Substitutions in a minibinder directed at elongation factor Ts

The target, elongation factor Ts from Candidatus Ryanbacteria (possibly a single domain): MINLDILKELREQTDASIGACKTALEKADGNITRAMAFLREEGSKVAKKKSTRHTGIGLVEAYVHTNQRMGALLEIRSETDFVARNPEFKKLAHDIAMHITASAPENVPMLLEQPFIKDESKTVGALITESISRFGENIQITQFSRFEV

The starting binder, a 65-residue design with three helices: DKISIYLASLLEDGKSEKTARKKMFKFMRRFFKRKGIKLTDREIRREAKRMVRDGMPDHKRRAAQ

The site includes a target helix bearing Lys91, His94, Asp95, Met98, Thr101 and Ala102, with neighboring loops that supply His65, Ile117, Lys118 and Glu120. The binder's first helix lies across it, while the second reaches Ile117 and Glu120. All structures and binding effects described here are predicted by computation and have not been measured at the bench. Each candidate is compared with the parent sequence, the best design up to that point. Substitutions always refer to the binder.

The first candidate, Glu12→Ser in helix 1 with Arg30→Asn in helix 2, underperforms in silico. Glu12 hydrogen-bonds to the target's His94 and rests against both His94 and Met98, whereas the shorter serine only grazes the histidine. Neutral Asn30 gives up the arginine's salt bridge to target Glu120. Either loss could account for the result.

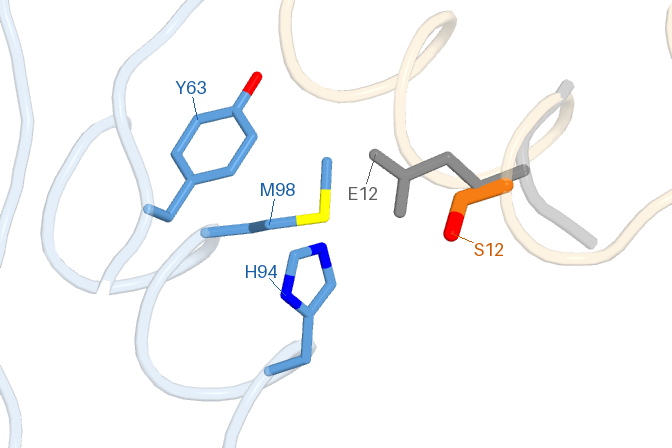
Glu12→Ser near Tyr63, His94 and Met98, with the old side chain in gray, the new one in orange and target residues in blue. Here and below, any dashes link polar atoms that lie close in one sampled model; some don't hold up in repeat predictions, and the text doesn't count them.

Ser4→Phe and Ser9→Gln in helix 1, with Ala64→Asp in helix 3, give a large predicted loss. No reliable binding pose emerges. In the parent, Ser4 hydrogen-bonds to target His65, Ser9 fits against target Met98 and Lys118, and Ala64 has no stable contact. Larger side chains may crowd the space that the serines occupy.

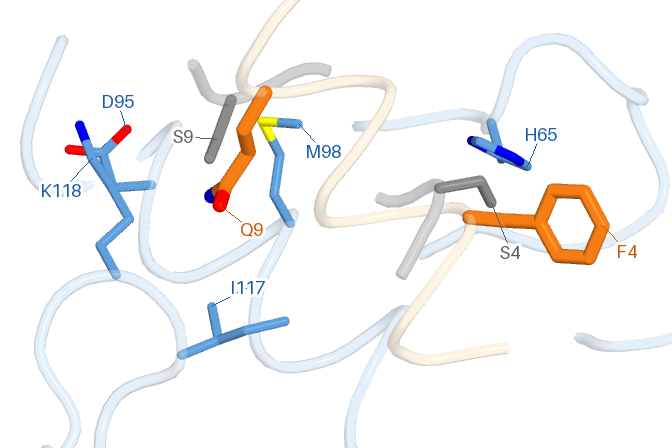
Ser9→Gln and Ser4→Phe with target His65, Asp95, Met98, Ile117 and Lys118.

With Tyr6→Ile, Ser9→Pro and, at the C-terminus, Gln65→Trp, predicted affinity falls sharply. The binder can no longer be placed with confidence. Tyr6 normally lies against target Ile117, while the binder's Gln65 makes no lasting contact. Proline is bulkier than serine and lacks a backbone amide hydrogen, so it may both crowd the site and distort helix 1.

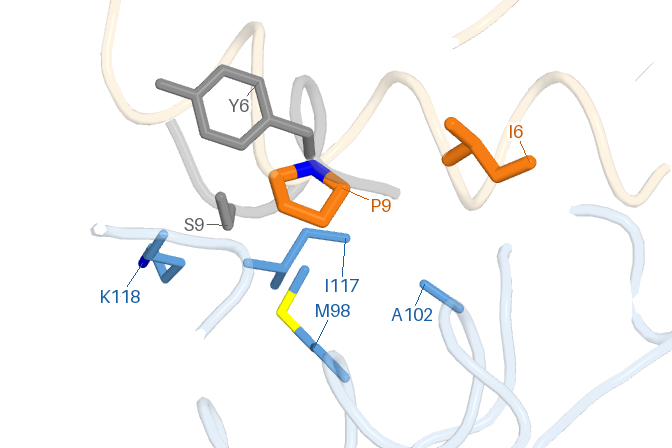
Ser9→Pro and Tyr6→Ile with target Met98, Ala102, Ile117 and Lys118.

The combination of Ala8→Gln and Leu10→Gln in helix 1 with Phe31→Gln in helix 2 outperforms the parent in silico. Ala8 only brushes target Tyr63, His65 and Met98, but the longer glutamine settles onto Met98. Leu10 and Phe31 have no stable target contacts, whereas Gln10 lightly touches Lys118 and Gln31 hydrogen-bonds to Glu120. The binder's Lys2 also gains contact with target Ala102. Glutamine's reach and polar tip plausibly suit this partly charged surface, though the individual contributions cannot be separated. This candidate becomes the parent sequence.

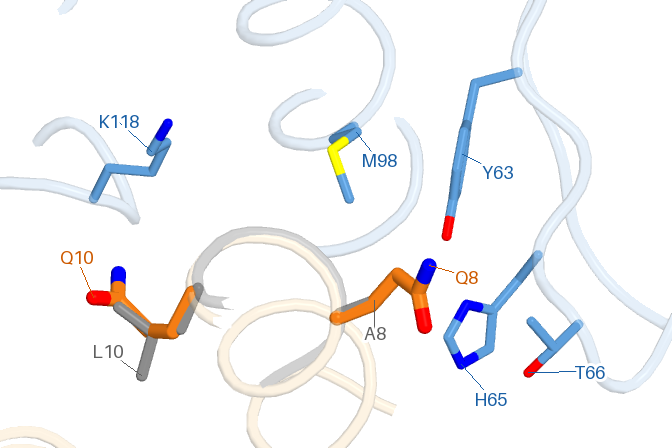
Ala8→Gln and Leu10→Gln with target Tyr63, His65, Thr66, Met98 and Lys118.

Predicted affinity is essentially unchanged by Arg21→Glu in helix 2 together with Asp54→Glu and Lys60→Arg in helix 3. None of these positions engages the target consistently before or after, which may be why even the charge reversal at position 21 is tolerated. The parent is retained.

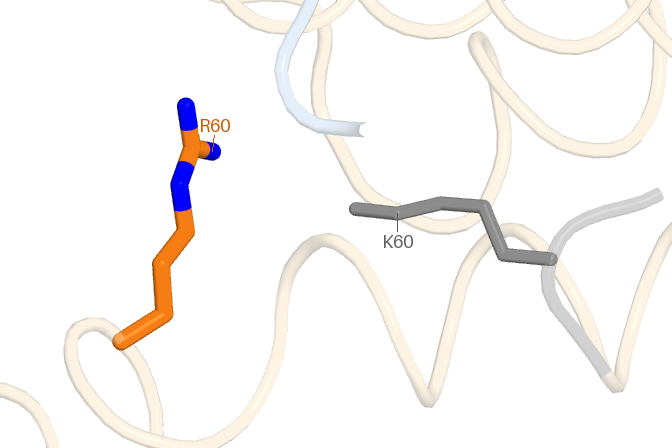
Lys60→Arg, with the old binder superposed on the new pose and no target residue near enough to draw.

Glu47→Met and Pro57→Lys, both in helix 3, bring a predicted gain. Neither position has a stable target contact in either design, but elsewhere the binder's Gln8 and Arg62 now pack against target Thr66. The effect therefore appears indirect. Removing a proline might let helix 3 position Arg62 better, although Met47 could also contribute. Both substitutions join the three glutamines in the parent sequence from which the following candidates are made.

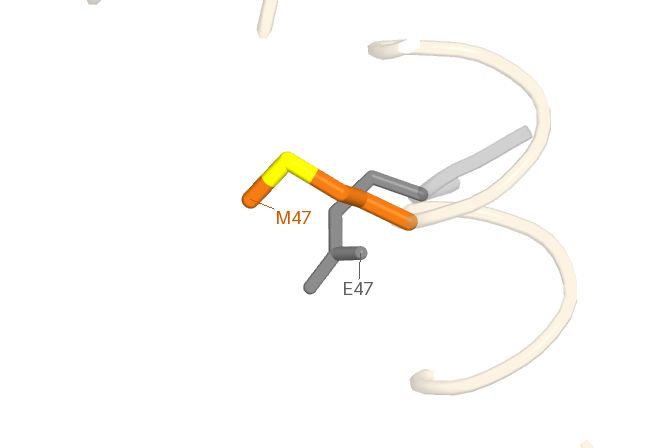
Glu47→Met, with no target residue near enough to draw.

Lys2→Ile with Glu12→Arg, both in helix 1, is computed to be strongly unfavorable. Lys2 lies against target Ala102 and Ser103, and isoleucine keeps Ala102 but trades Ser103 for Ile117. Arg12 preserves the hydrogen bond to His94 and the packing on His94 and Met98. However, the binder's Tyr6 loses its contact with target Lys118, and Gln8 leaves Met98. A shift of the helix is a possible cause, since the contacts at position 12 do not explain the loss.

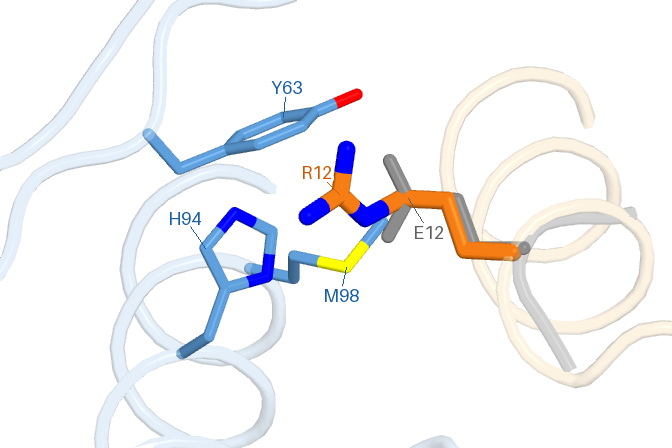
Glu12→Arg with target Tyr63, His94 and Met98.

Predicted affinity is much lower for Glu12→Val combined with Arg34→Tyr in helix 2. Short, nonpolar valine cannot reproduce the hydrogen bond to target His94 and hardly reaches that residue, and both position 12 and Gln8 lose Met98. Tyr34 forfeits the salt bridge to target Glu120. The binder thus appears to loosen at both the target helix and the loop.

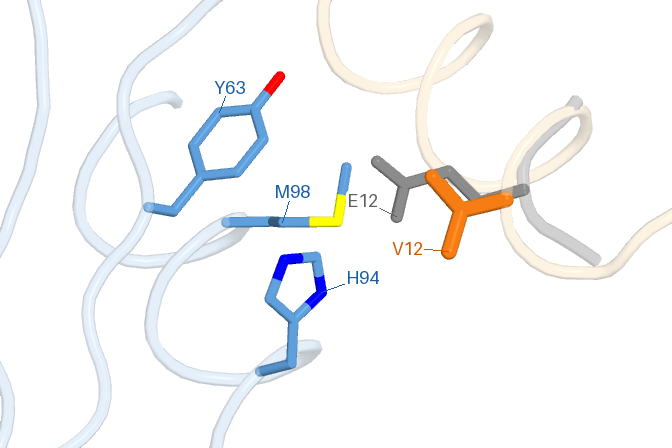
Glu12→Val with target Tyr63, His94 and Met98.

A candidate carrying Ser9→Arg and Arg62→Pro underperforms by a wide margin in silico. Its pose is too uncertain to assign contacts. Arginine puts bulk and positive charge where Ser9 sits against target Met98 and Lys118. Proline, in helix 3, removes the side chain with which Arg62 packs on target Thr66 and hydrogen-bonds to its backbone. Both changes are plausible liabilities.

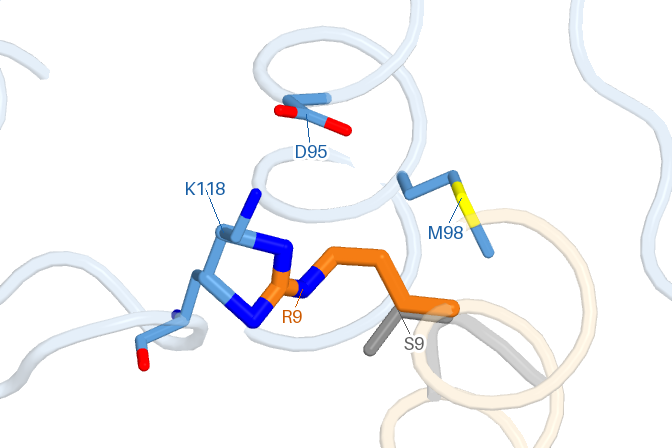
Ser9→Arg with target Asp95, Met98 and Lys118.

Pairing Tyr6→Ile with Ser9→Lys produces a large predicted loss. Once more, no dependable pose is found. Isoleucine lacks the broad ring that Tyr6 lays against target Ile117 and Lys118. Position 9 has now lost the pose with glutamine, proline, arginine and lysine, which suggests that space there is limited, although each was accompanied by other changes.

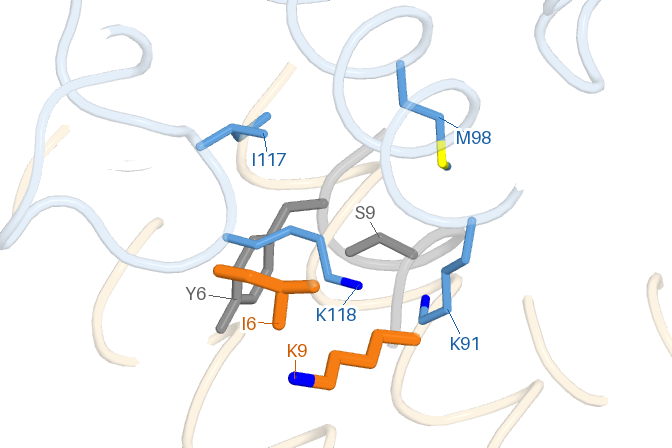
Tyr6→Ile and Ser9→Lys, superposed on the earlier design's pose, with target Lys91, Met98, Ile117 and Lys118.

Tyr6→Leu and Asp13→Arg, both in helix 1, make predicted affinity fall steeply. Leucine still contacts target Ile117 and Lys118. Asp13 forms salt bridges with target Lys91 and Lys118 despite lying near Asp95, whereas arginine pairs with Asp95 and brings a like charge close to Lys118. The binder's Lys23 gains a hydrogen bond to the Lys118 backbone, and Phe27 gains contact with Glu120. These additions apparently fail to offset the lost lysine pairing, the smaller side chain at position 6, or both.

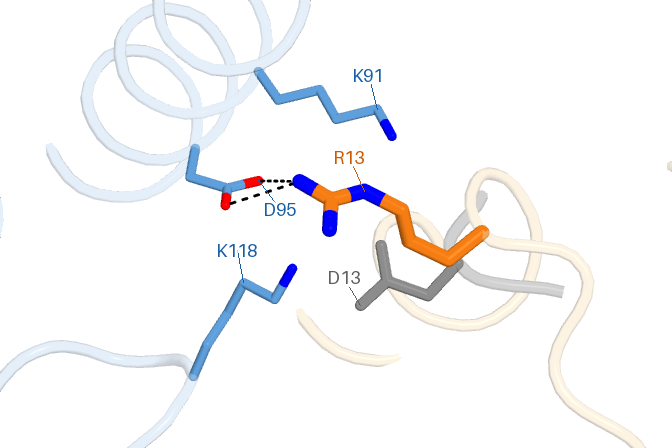
Asp13→Arg with target Lys91, Asp95 and Lys118.

The double substitution Ser4→Tyr and Gln8→Tyr is computed to be highly unfavorable. Tyr4 loses the serine's hydrogen bond and merely skims target His65. Tyr8 packs on His65 in place of the glutamine's partners, Thr66 and Met98. Rigid aromatic rings seem a poor match for these positions, which lie one helical turn apart.

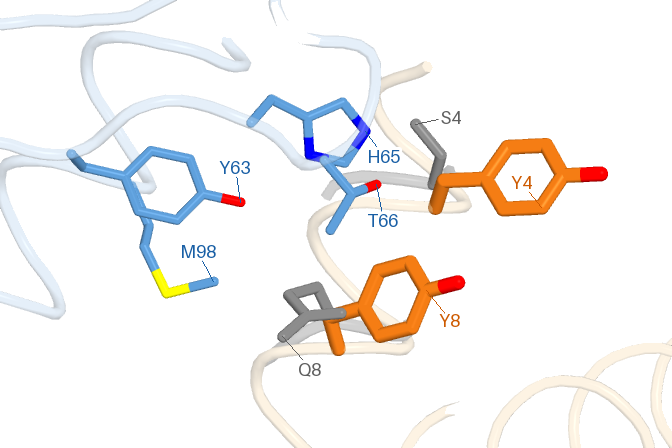
Gln8→Tyr and Ser4→Tyr with target Tyr63, His65, Thr66 and Met98.

For Tyr6→Met with Asp13→Lys, predicted affinity is far below that of the parent. Methionine keeps only a faint contact with target Ile117. Lys13 loses the aspartate's salt bridges and places a positive charge near target Lys118. The binder's Ile5 picks up target Met70, but Gln8 loses Thr66. As with arginine, the result is consistent with the target's lysines preferring an acidic partner, though position 6 again changes at the same time.

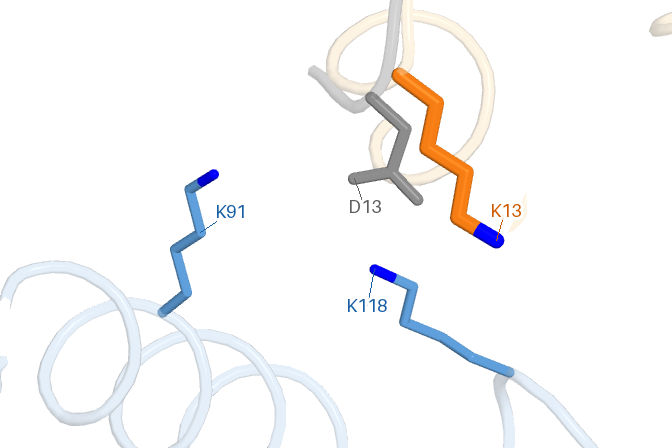
Asp13→Lys with target Lys91 and Lys118.

Glu12→Val together with Arg62→Lys markedly underperforms in silico. Valine again makes only marginal contact with target His94. Lys62 conserves the positive charge, yet loses the backbone hydrogen bond and scarcely meets target Thr66. That contact may depend on arginine's broad guanidinium group more than on charge.

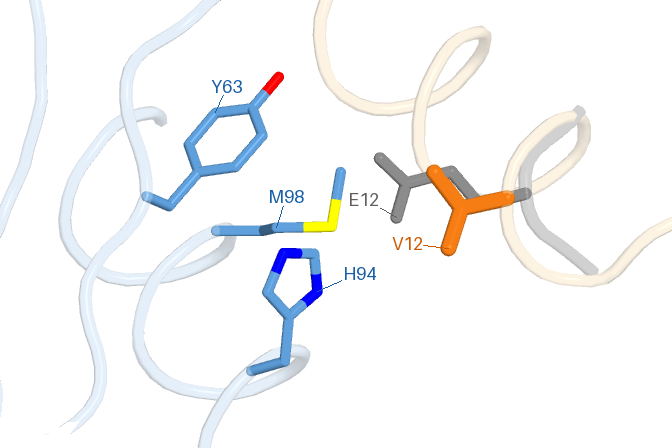
Glu12→Val with target Tyr63, His94 and Met98.

Ser4→Gln and Gln8→His result in a substantial predicted loss. Although glutamine can form hydrogen bonds, Gln4 only brushes target His65, so serine's small size probably matters. His8 contacts target Tyr63 instead of Thr66 and Met98, and the binder's Glu12 also loses Met98. Like tyrosine, histidine fails to reproduce the packing of the flexible glutamine.

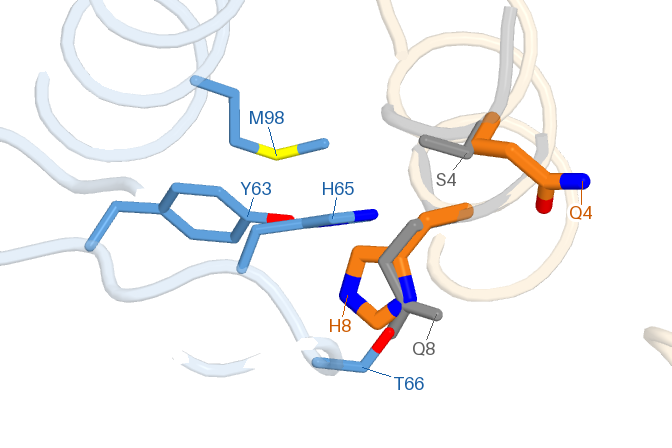
Gln8→His and Ser4→Gln with target Tyr63, His65, Thr66 and Met98.

Predicted affinity drops considerably with Gln31→Leu and Arg62→His. In the current parent, Gln31 only grazes target Glu120, and leucine makes no stable contact. The shorter His62 loses target Thr66, as does Gln8. More interface is lost around Thr66, making position 62 the likelier cause, although it is not tested alone.

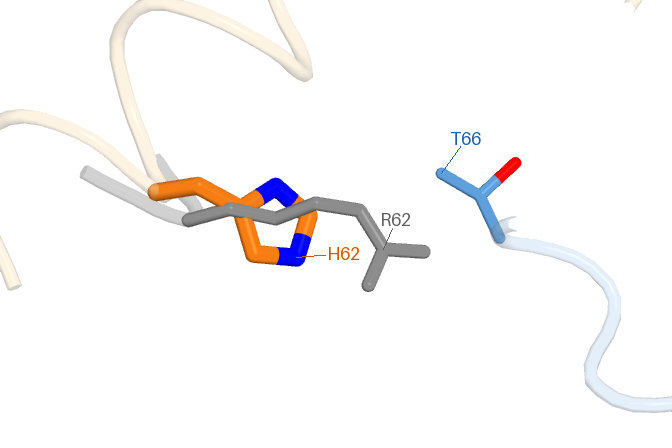
Arg62→His with target Thr66.

Lys2→His combined with Asp13→Leu is computed to be very unfavorable. The complex has no trustworthy pose. Histidine replaces the flexible chain lying along target Ala102 and Ser103, and leucine cannot form salt bridges with Lys91 and Lys118. Helix 1 may therefore lose its hold at both ends.

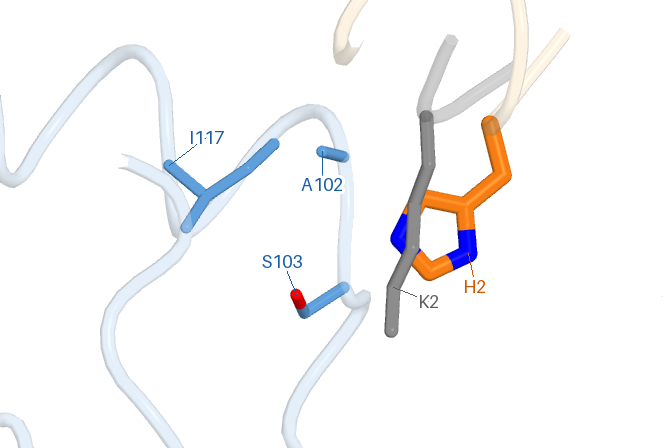
Lys2→His with target Ala102, Ser103 and Ile117.

The best design overall carries Ala8→Gln, Leu10→Gln, Phe31→Gln, Glu47→Met and Pro57→Lys. It greatly outperforms the starting binder in silico, and its interface is predicted with confidence.

Its sequence is: DKISIYLQSQLEDGKSEKTARKKMFKFMRRQFKRKGIKLTDREIRRMAKRMVRDGMKDHKRRAAQ

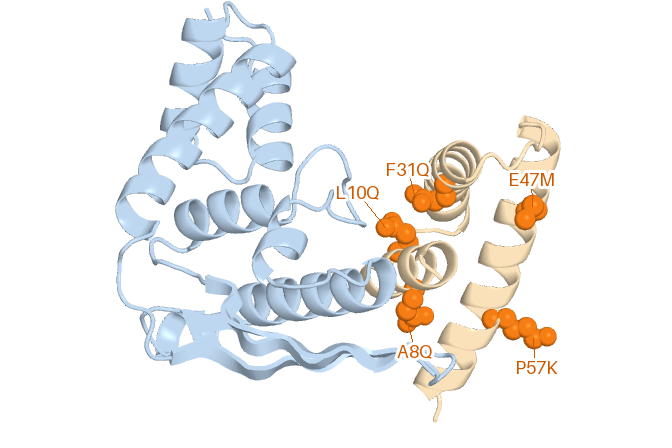
The final complex, with the target in pale blue, the binder in pale orange and side chains that differ from the start as orange spheres.

For this target, the predictions favor a closely fitting first helix. At its center, Ile5 supplies hydrophobic packing against target His65, Met98, Thr101 and Ala102, although it is never varied. Small serines suit binder positions 4 and 9, and a flexible glutamine at 8 spans target Thr66 and Met98. The favored design also keeps lysine at 2 along Ala102 and Ser103, tyrosine at 6 against Ile117 and Lys118, glutamate at 12 for His94, and aspartate at 13 for Lys91 and Lys118. From helix 2, Phe27 covers target Ile117 while arginines at 30 and 34 pair with Glu120. From helix 3, arginine at 62 reaches the Thr66 backbone.

The predictions disfavor larger side chains at 4 and 9, rings at 8, short side chains at 12, basic or nonpolar residues at 13, and replacement of Tyr6 or the contacting arginines. Positions outside the interface, such as 47 and 57, are also worth exploring. Because every candidate changes several residues together, these preferences remain inferences from combinations.